Client: Which surface of the DNA-binding protein YbaB from Micromonospora does my minibinder cover?

Target: MDHDAMRAYTDQLTVRFEKLRVEAAQVQGRVTAIRATATSPDGYVTVVVDHQGQVQRLDIDPRVYRRPDSKQLAETILETIRRAVADAGRQVTEAAGDDRLTALPANPFDLDLDAVFDEFDRRVETLPTEGSR

Starting binder: SNELVEEIFLFPRRVVRLLLKNGLISDEEAEDAFEKFKDDVVKVFKKDKSGKKAVRKFQKAMRKPLKKLMDYAKENKKQ

Co-folded model of the target and the binder:
């Protein structure tokens, strides 16, 4: 590889890394915009949470007061919040692109490099031969 | 696909960032790893300009340096 070809390749690789950094920032923007909504089975309690699980809205249908039961209502609210938070977590995972070909574990020591590289070896063999996309 | 090729080329950087995020290597150590990664990429593509063979060679070239970095990080955790 001559000097000019080397520089061109290095520049191309730099662009690819910069694209990944830009994509990560865009993912962060999508994540912070996430709102997850859950509604209780009876339809009387609705909760909205943000991407961190912070409750943004709690709606209680007035029909709850036809048969007042403060303990039942509190339990329903807590359960509805739990479901909203779980949904927010799932949306965050989807927005972060955890459907990538190789997901990294949160704990680095759970990462089995040999297993990942062995999987790459298998998948590389499915690529088209030379010059194809 | 292009997605597989991109994942293979970017995987070493993702591992370095994971270690840095978890405090297992310093900023300087991460920078050194990135520079070593770039050097190995240049060596791989010196003979093979594109295609499946280049992807295979890159992957093989990255395996050893990345494993050494992970082993180094494990030693730091024991302290």
């Amino acid at each position: 590889m001559d000097h000019d070809a080397m520089r061109a390749y290095t520049d191309q690789l730099t662009v690819r890394f910069e694209k990944l950094r830009v994509e990560a920032a865009q993912v962060q923007g999508r994540v912070t915009a996430i709102r997850a909504t859950a509604t209780s089975p009876d339809g009387y309690v609705t909760v909205v949470v943000d991407h961190q699980g912070q409750v943004q809205r709690l709606d209680i249908d007035p029909r709850v007061y036809r048969r007042p039961d403060s303990k039942q209502l509190a339990e329903t609210i807590l359960e509805t919040i739990r479901r909203a938070v779980a949904d927010a977590g799932r949306q965050v995972t989807e927005a972060a692109g955890d459907d990538r070909l190789t997901a990294l574990p949160a704990n680095p020591f759970d990462l089995d490099l040999d297993a990942v590289f062995d999987e790459f070896d298998r998948r590389v063999e499915t690529l088209p031969t030379e010059g194809s996309r | 696909s292009n997605e597989l090729v991109e994942e293979i080329f970017l995987f070493p950087r993702r591992v370095v960032r994971l270690l840095l995020k978890n405090g297992l290597i310093s900023d300087e150590e991460a920078e050194d790893a990135f520079e070593k990664f770039k050097d190995d990429v240049v060596k791989v593509f010196k003979k093979d300009k594109s295609g499946k063979k280049a992807v295979r060679k890159f992957q093989k070239a990255m395996r050893k340096p990345l494993k050494k970095l992970m082993d180094y990080a494990k030693e730091n955790k024991k302290q």

Consultant: Mainly a hydrophobic stretch from target Leu101 to Leu127, edged with acidic residues, which binder helices 1 and 3 lie against. The complexes are computer models, and every binding outcome is a prediction drawn from them.

Client: Binder Lys49 grazes target Met1, while Arg63 rests on target Phe117 and pairs with Asp114, Asp118 and Asp121. Do Lys49Ile and Arg63Gln make a weaker binder?

Consultant: Yes, predicted weaker, with no reliable pose. Removing a positive charge from that acidic patch is the likelier cause. The start remains the running best.

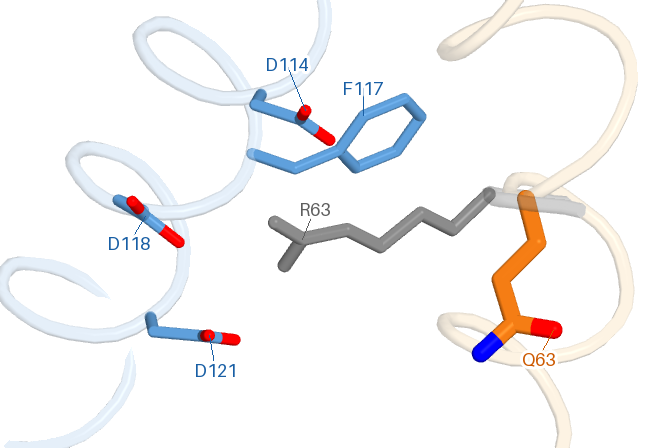
Arg63Gln beside target Asp114, Phe117, Asp118 and Asp121, with the old side chain gray, the new one orange and target residues blue. Dashes in these pictures mark polar contacts in a single prediction; only those that persist from model to model count as bonds in the text.

Client: Would Leu4Gln and Lys46Phe tighten or loosen the grip? Leu4 touches target Leu101, Arg123 and Leu127; Lys46 has no lasting contact.

Consultant: Neither, likely. The predicted pose is uncertain, so contacts can't explain this, and neither swap is kept.

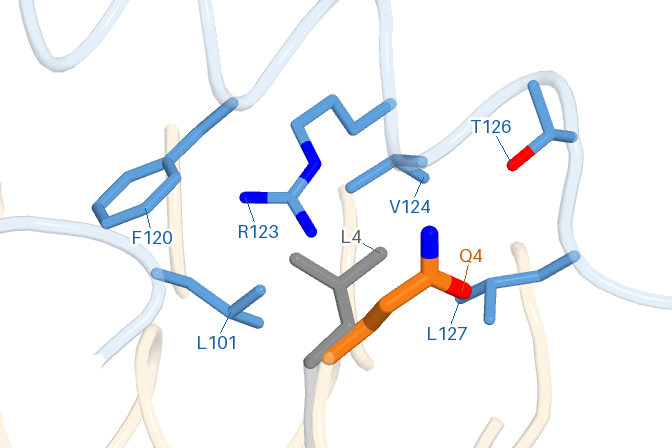
Leu4Gln near target Leu101, Arg123 and Leu127.

Client: Is binding lost with Glu7Asp and Phe45Val? Glu7 lies against target Leu101 and Phe120, and Phe45 makes no steady contact.

Consultant: No, the prediction is a gain, making this the running best. Asp7 keeps those neighbors and hydrogen-bonds to target Thr102, including its backbone. The shorter acid may fit better, although Val45, still out of contact, could contribute.

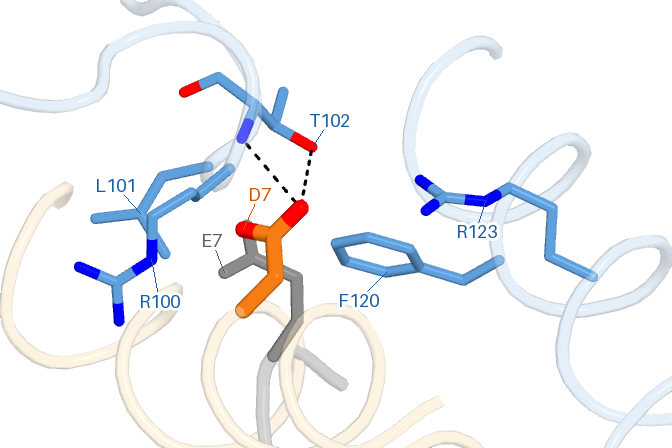
Glu7Asp among target Leu101, Thr102 and Phe120.

Client: Should I prioritize Glu31Asp with Phe34Tyr? Both sit on helix 2 without a regular target partner.

Consultant: No particular reason; predicted binding is about level, so we leave them. The pose shifts and binder Asp7 pairs with target Arg123, but Asp31 stays clear and Tyr34 only brushes target Phe17.

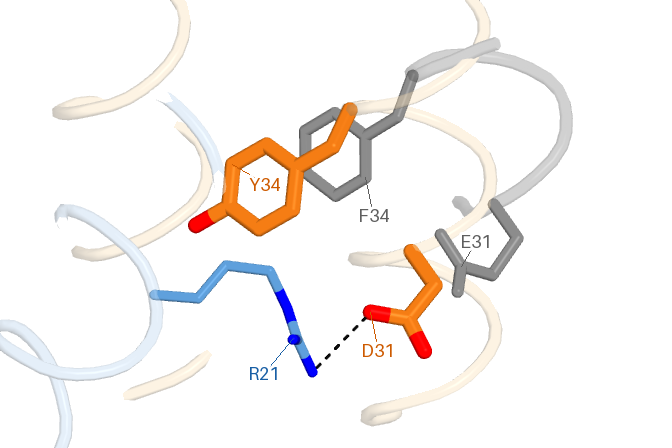
Phe34Tyr and Glu31Asp, with target Arg21.

Client: Leu4 now touches target Arg123 and Leu127, and Ile8 meets target Phe120. Do Leu4Gln and Ile8Lys weaken binding?

Consultant: Yes, greatly in the prediction, and no dependable pose emerges. Leu4Gln appeared in an earlier neutral mutant, so suspicion falls on Lys8, which would put a charge against an aromatic ring.

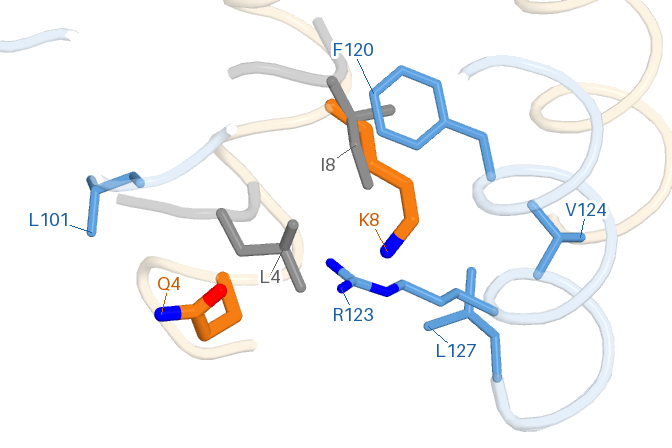
Ile8Lys and Leu4Gln near target Phe120, Arg123 and Leu127.

Client: Would Glu3Arg and Asp7Ser tighten or loosen the grip? Glu3 touches target Arg100; Asp7 contacts target Leu101 and Phe120 and bonds to Thr102.

Consultant: Loosen it, by the model. In a shifted pose, Arg3 pairs with target Asp99, but Ser7 merely touches target Thr102. The new salt bridge apparently cannot replace what the aspartate supplied.

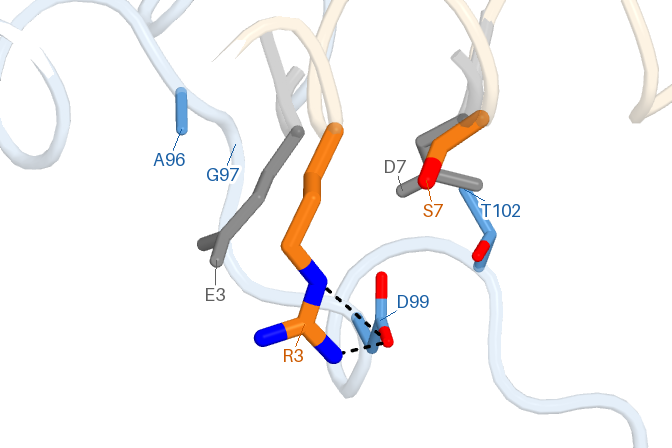
Asp7Ser and Glu3Arg near target Asp99 and Thr102.

Client: Is binding lost with Arg14Trp and Val15Pro? Arg14 lies along target Leu101 and Leu104 and bonds to Thr102's backbone; Val15 touches target Leu111.

Consultant: Yes, predicted binding declines sharply, leaving no trustworthy pose. Proline lacks the backbone hydrogen a helix needs and probably disrupts helix 1; tryptophan may also crowd the site.

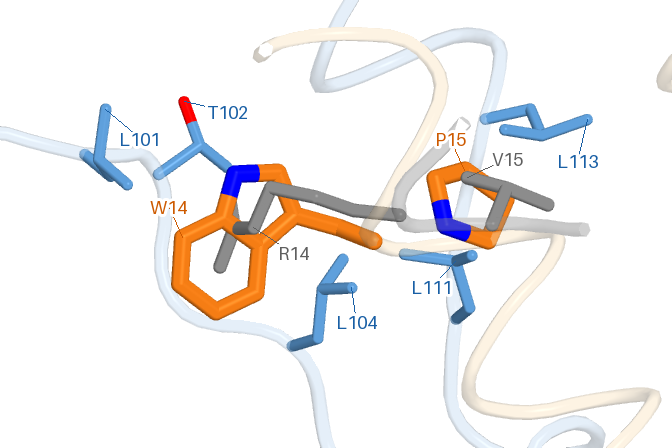
Arg14Trp and Val15Pro near target Leu101, Thr102, Leu104 and Leu111.

Client: Should I prioritize Arg56His with Arg63Ile? Arg56 pairs with target Glu125, and Arg63 with target Asp114, Asp118 and Asp121.

Consultant: No, deprioritize it; expected binding falls steeply, and the placement is uncertain. Isoleucine is uncharged and histidine mostly so, which probably leaves those acids without partners.

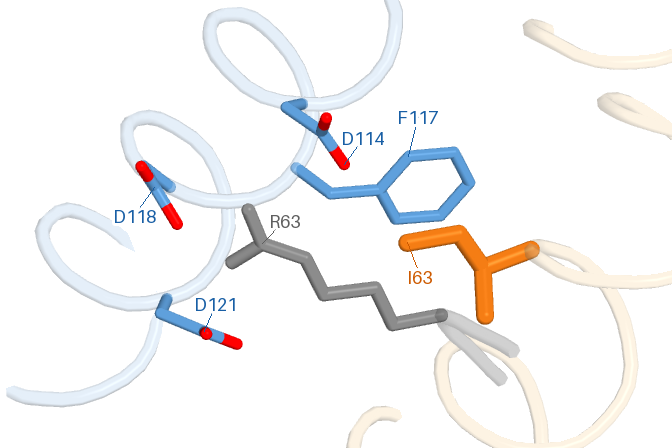
Arg63Ile facing target Asp114, Phe117, Asp118 and Asp121.

Client: Phe11 nestles among target Leu104, Leu113, Val116, Phe117 and Phe120, while Val42 skims target Thr10. Do Phe11Lys and Val42Ile make a weaker binder?

Consultant: Yes, far weaker as modelled, without a convincing pose. Burying lysine's charge in that oily pocket is a likelier culprit than the mild swap at 42.

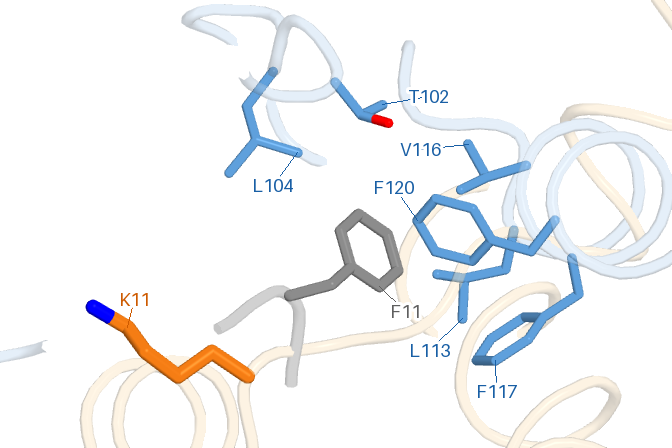
Phe11Lys among target Leu104, Leu113, Val116, Phe117 and Phe120.

Client: Would Leu18Ile and Asn22Asp tighten or loosen the grip? Both old residues touch target Pro108, and Asn22 bonds to target Ala106's backbone.

Consultant: Loosen it, the prediction says, though the pose is unresolved. Aspartate cannot donate a hydrogen bond as asparagine does, and isoleucine branches differently from leucine; either could spoil the fit to this target loop.

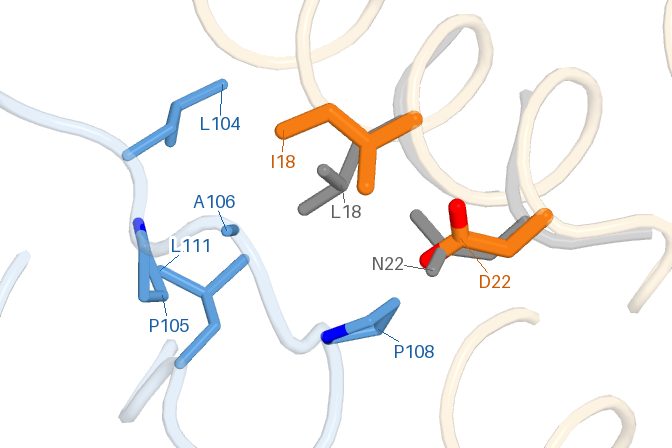
Leu18Ile and Asn22Asp beside target Ala106 and Pro108.

Client: Is binding lost with Leu4Lys and Phe58Lys? Leu4 rests on target Arg123 and Leu127; Phe58 hardly reaches target Phe17.

Consultant: Yes, computed binding declines. The binder shifts, Lys4 keeps target Arg123 but loses Leu127, and Lys58 has no steady partner. Like charges meeting at position 4, or poorer packing within the binder at 58, could explain it.

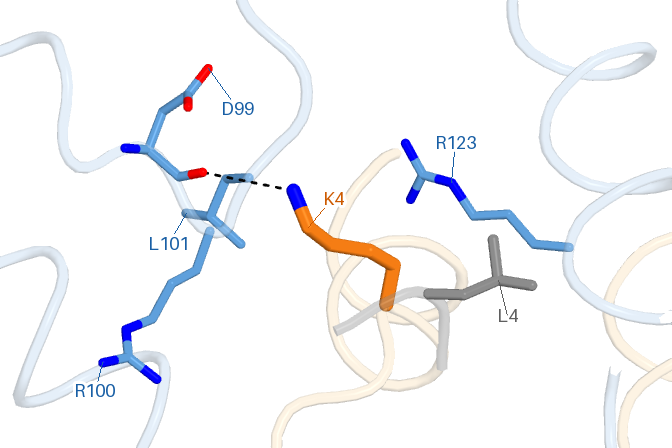
Leu4Lys near target Arg100, Leu101 and Arg123.

Client: Should I prioritize Ser50Tyr with Leu66Tyr? Ser50, in a loop, grazes target Gly131, and Leu66 sits against target Leu113 and Phe117.

Consultant: No; predicted binding drops a long way, with no settled pose. Tyrosine may be too large and polar for the hydrophobic spot at 66, but the loop swap could also matter.

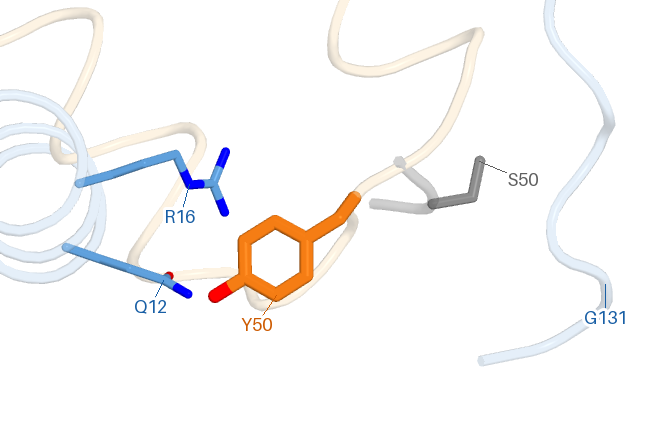
Ser50Tyr near target Gln12, Arg16 and Gly131.

Client: Do Glu6Met and Lys38His weaken binding? Glu6 forms a salt bridge with target Arg100, and Lys38 has no consistent contact.

Consultant: No, modelled binding is essentially unchanged, and the running best stands. Met6 gives up the bridge, while His38 reaches target Phe17 and binder Asp7 pairs with target Arg123. Losses and gains may cancel.

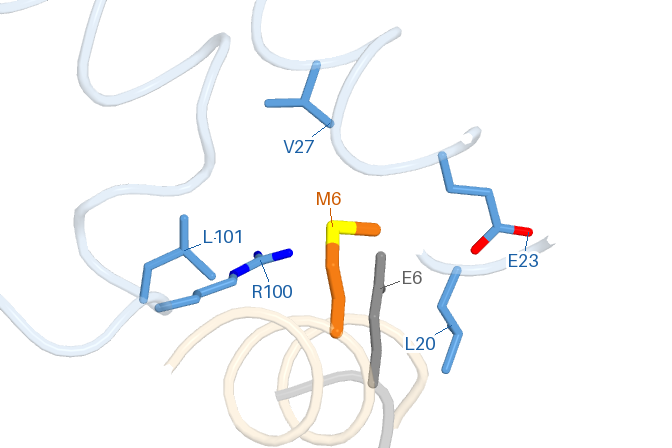
Glu6Met near target Leu20, Arg100 and Leu101.

Client: Would Arg17Leu and Arg63Lys tighten or loosen the grip? Arg17 has no steady partner; Arg63 still meets target Phe117 and the aspartates around it.

Consultant: Tighten it, in the prediction, so this becomes the running best. Leu17 settles against target Val27, Val31 and Leu101, while Lys63 retains target Phe117 and the Asp114 bridge. As the pose shifts, binder Asp7 trades its bonds to target Thr102 for bridges to Arg100 and Arg123. The added hydrophobic packing plausibly helps, though neither swap appears alone.

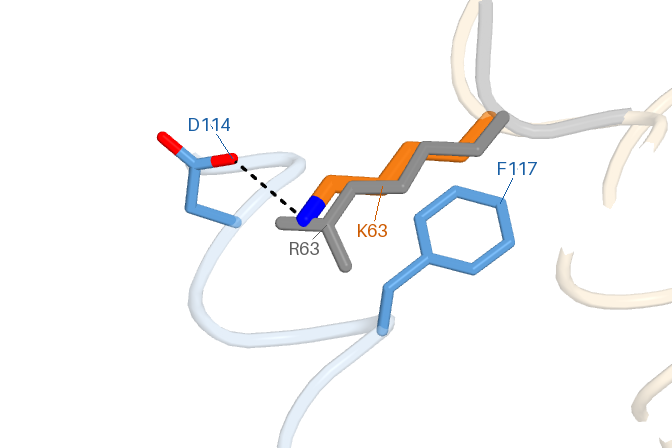
Arg63Lys beside target Asp114 and Phe117.

Client: Is binding lost with Leu10Met and Asp27Thr? Leu10 touches target Leu20; Asp27 bonds to target Gln28 and His51 and touches Thr32.

Consultant: Yes, predicted binding declines. The pose moves, and Met10 keeps its partner, but Thr27 holds only target Gln28. Losing the bond to target His51 may be responsible.

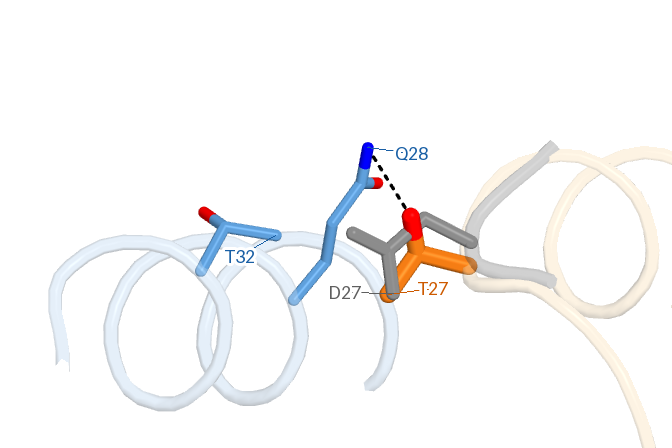
Asp27Thr near target Gln28 and Thr32.

Client: Should I prioritize Arg14Asn with Lys67Tyr? Arg14 now pairs with target Asp98 and touches Arg100 and Leu101; Lys67 touches target Leu113 and pairs with Asp114.

Consultant: Yes, prioritize it; predicted binding rises greatly, giving a new running best. Asn14 hydrogen-bonds to target Asp98 and still touches Leu101. Tyr67 covers target Leu113 and Phe117 and hydrogen-bonds to Asp114, which binder Lys63 no longer bridges. A ring with a polar tip seems suited to this border between oily and acidic surfaces, though the swaps share the credit.

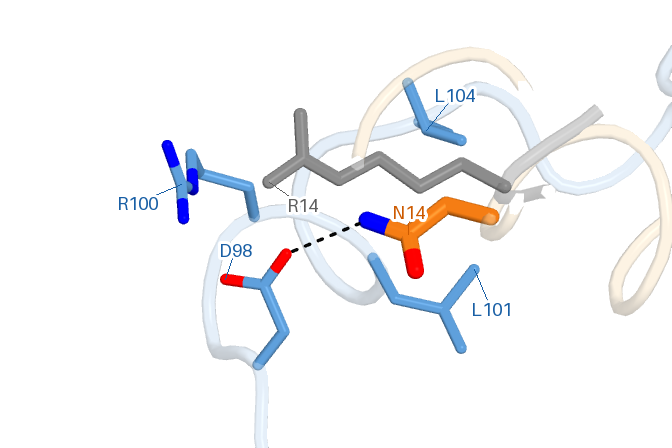
Arg14Asn near target Asp98, Arg100 and Leu101.

Client: Ser1 just reaches target Tyr9 and Leu127, and Val41 lies on target Phe17. Do Ser1Trp and Val41Ile make a weaker binder?

Consultant: Yes, much weaker by prediction. Trp1 finds target Met1, while Ile41 leaves target Phe17 and only skims Tyr9 and Leu13. The added bulk may drive the accompanying shift, which brings binder Arg13 near the like-charged target Arg16.

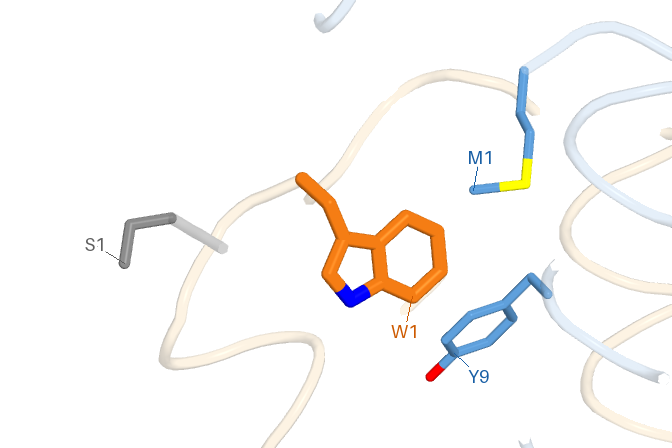
Ser1Trp near target Met1 and Tyr9.

Client: Would Ser1Val and Leu4Val tighten or loosen the grip? Ser1 has those same glancing contacts, and Leu4 touches target Arg123, Val124 and Leu127.

Consultant: Loosen it considerably, as modelled. Val1 has no steady contact, Val4 misses target Val124, and binder Phe11 loses target Phe117. Valine is shorter than leucine and less suited to helices, which may unsettle helix 1.

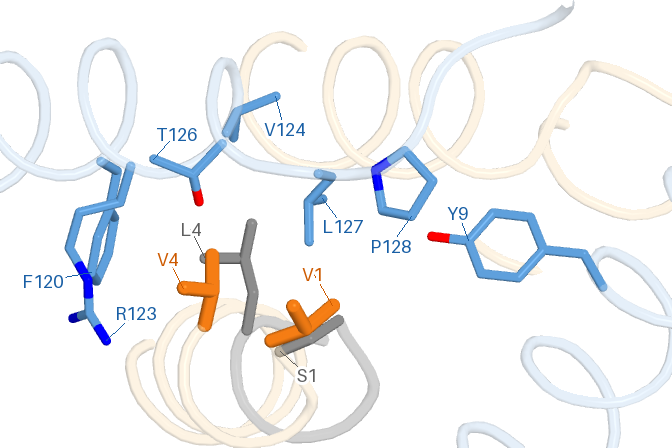
Leu4Val and Ser1Val near target Tyr9, Arg123, Val124 and Leu127.

Client: Is binding lost with Arg13Leu and Arg56Met? Arg13 touches target Ala24 and bonds to Ala96's backbone; Arg56 pairs with target Glu125.

Consultant: Yes, expected binding falls heavily. In a shifted pose, Leu13 meets target Phe17 and Met56 meets target Val124. That packing apparently cannot make up for the arginines' polar bonds.

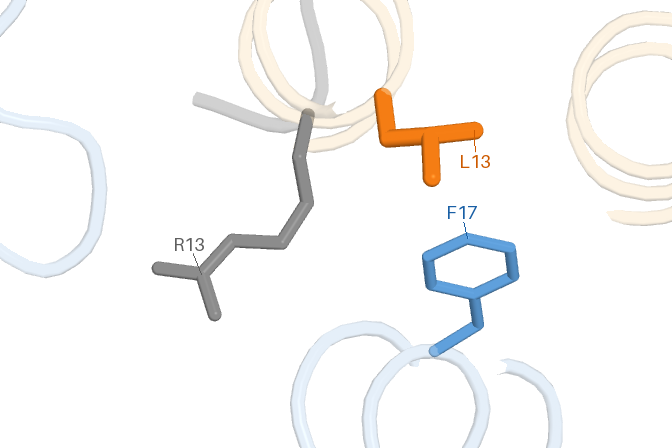
Arg13Leu beside target Phe17.

Client: Which design comes out best overall?

Consultant: The one carrying Glu7Asp, Arg14Asn, Arg17Leu, Phe45Val, Arg63Lys and Lys67Tyr. It is predicted to bind far better than the start, with a confidently modelled interface.

Final binder: SNELVEDIFLFPRNVVLLLLKNGLISDEEAEDAFEKFKDDVVKVVKKDKSGKKAVRKFQKAMKKPLYKLMDYAKENKKQ

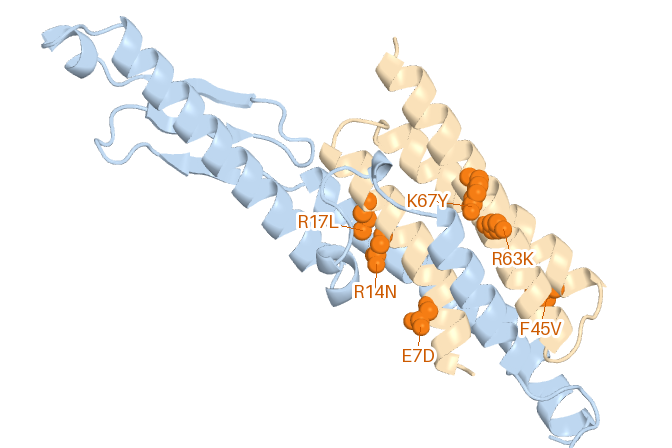
The final complex, with the target pale blue, the binder pale orange and side chains that differ from the start as orange spheres.

Client: What does this target want from a binder?

Consultant: The predictions favor a hydrophobic center: binder Ile8, Phe11 and Leu66 against the patch around target Phe117 and Phe120. Leucines extend it, with binder Leu4 by target Leu127, Leu17 by target Val27 and Leu18 by target Pro108.

Around that center, they favor matched polar groups: binder Asp7 by target Arg100 and Arg123, Arg13 by target Ala96, Asn14 by target Asp98, Asp27 by target His51 and Arg56 by target Glu125. Near target Asp114, they favor a positive residue at binder position 63 and tyrosine at 67.

They disfavor charges in the hydrophobic center, proline within helix 1, extra bulk at binder positions 1, 41 or 66, and removing the positive charge at 56 or 63. Since the swaps come in pairs, each single-position preference remains an inference.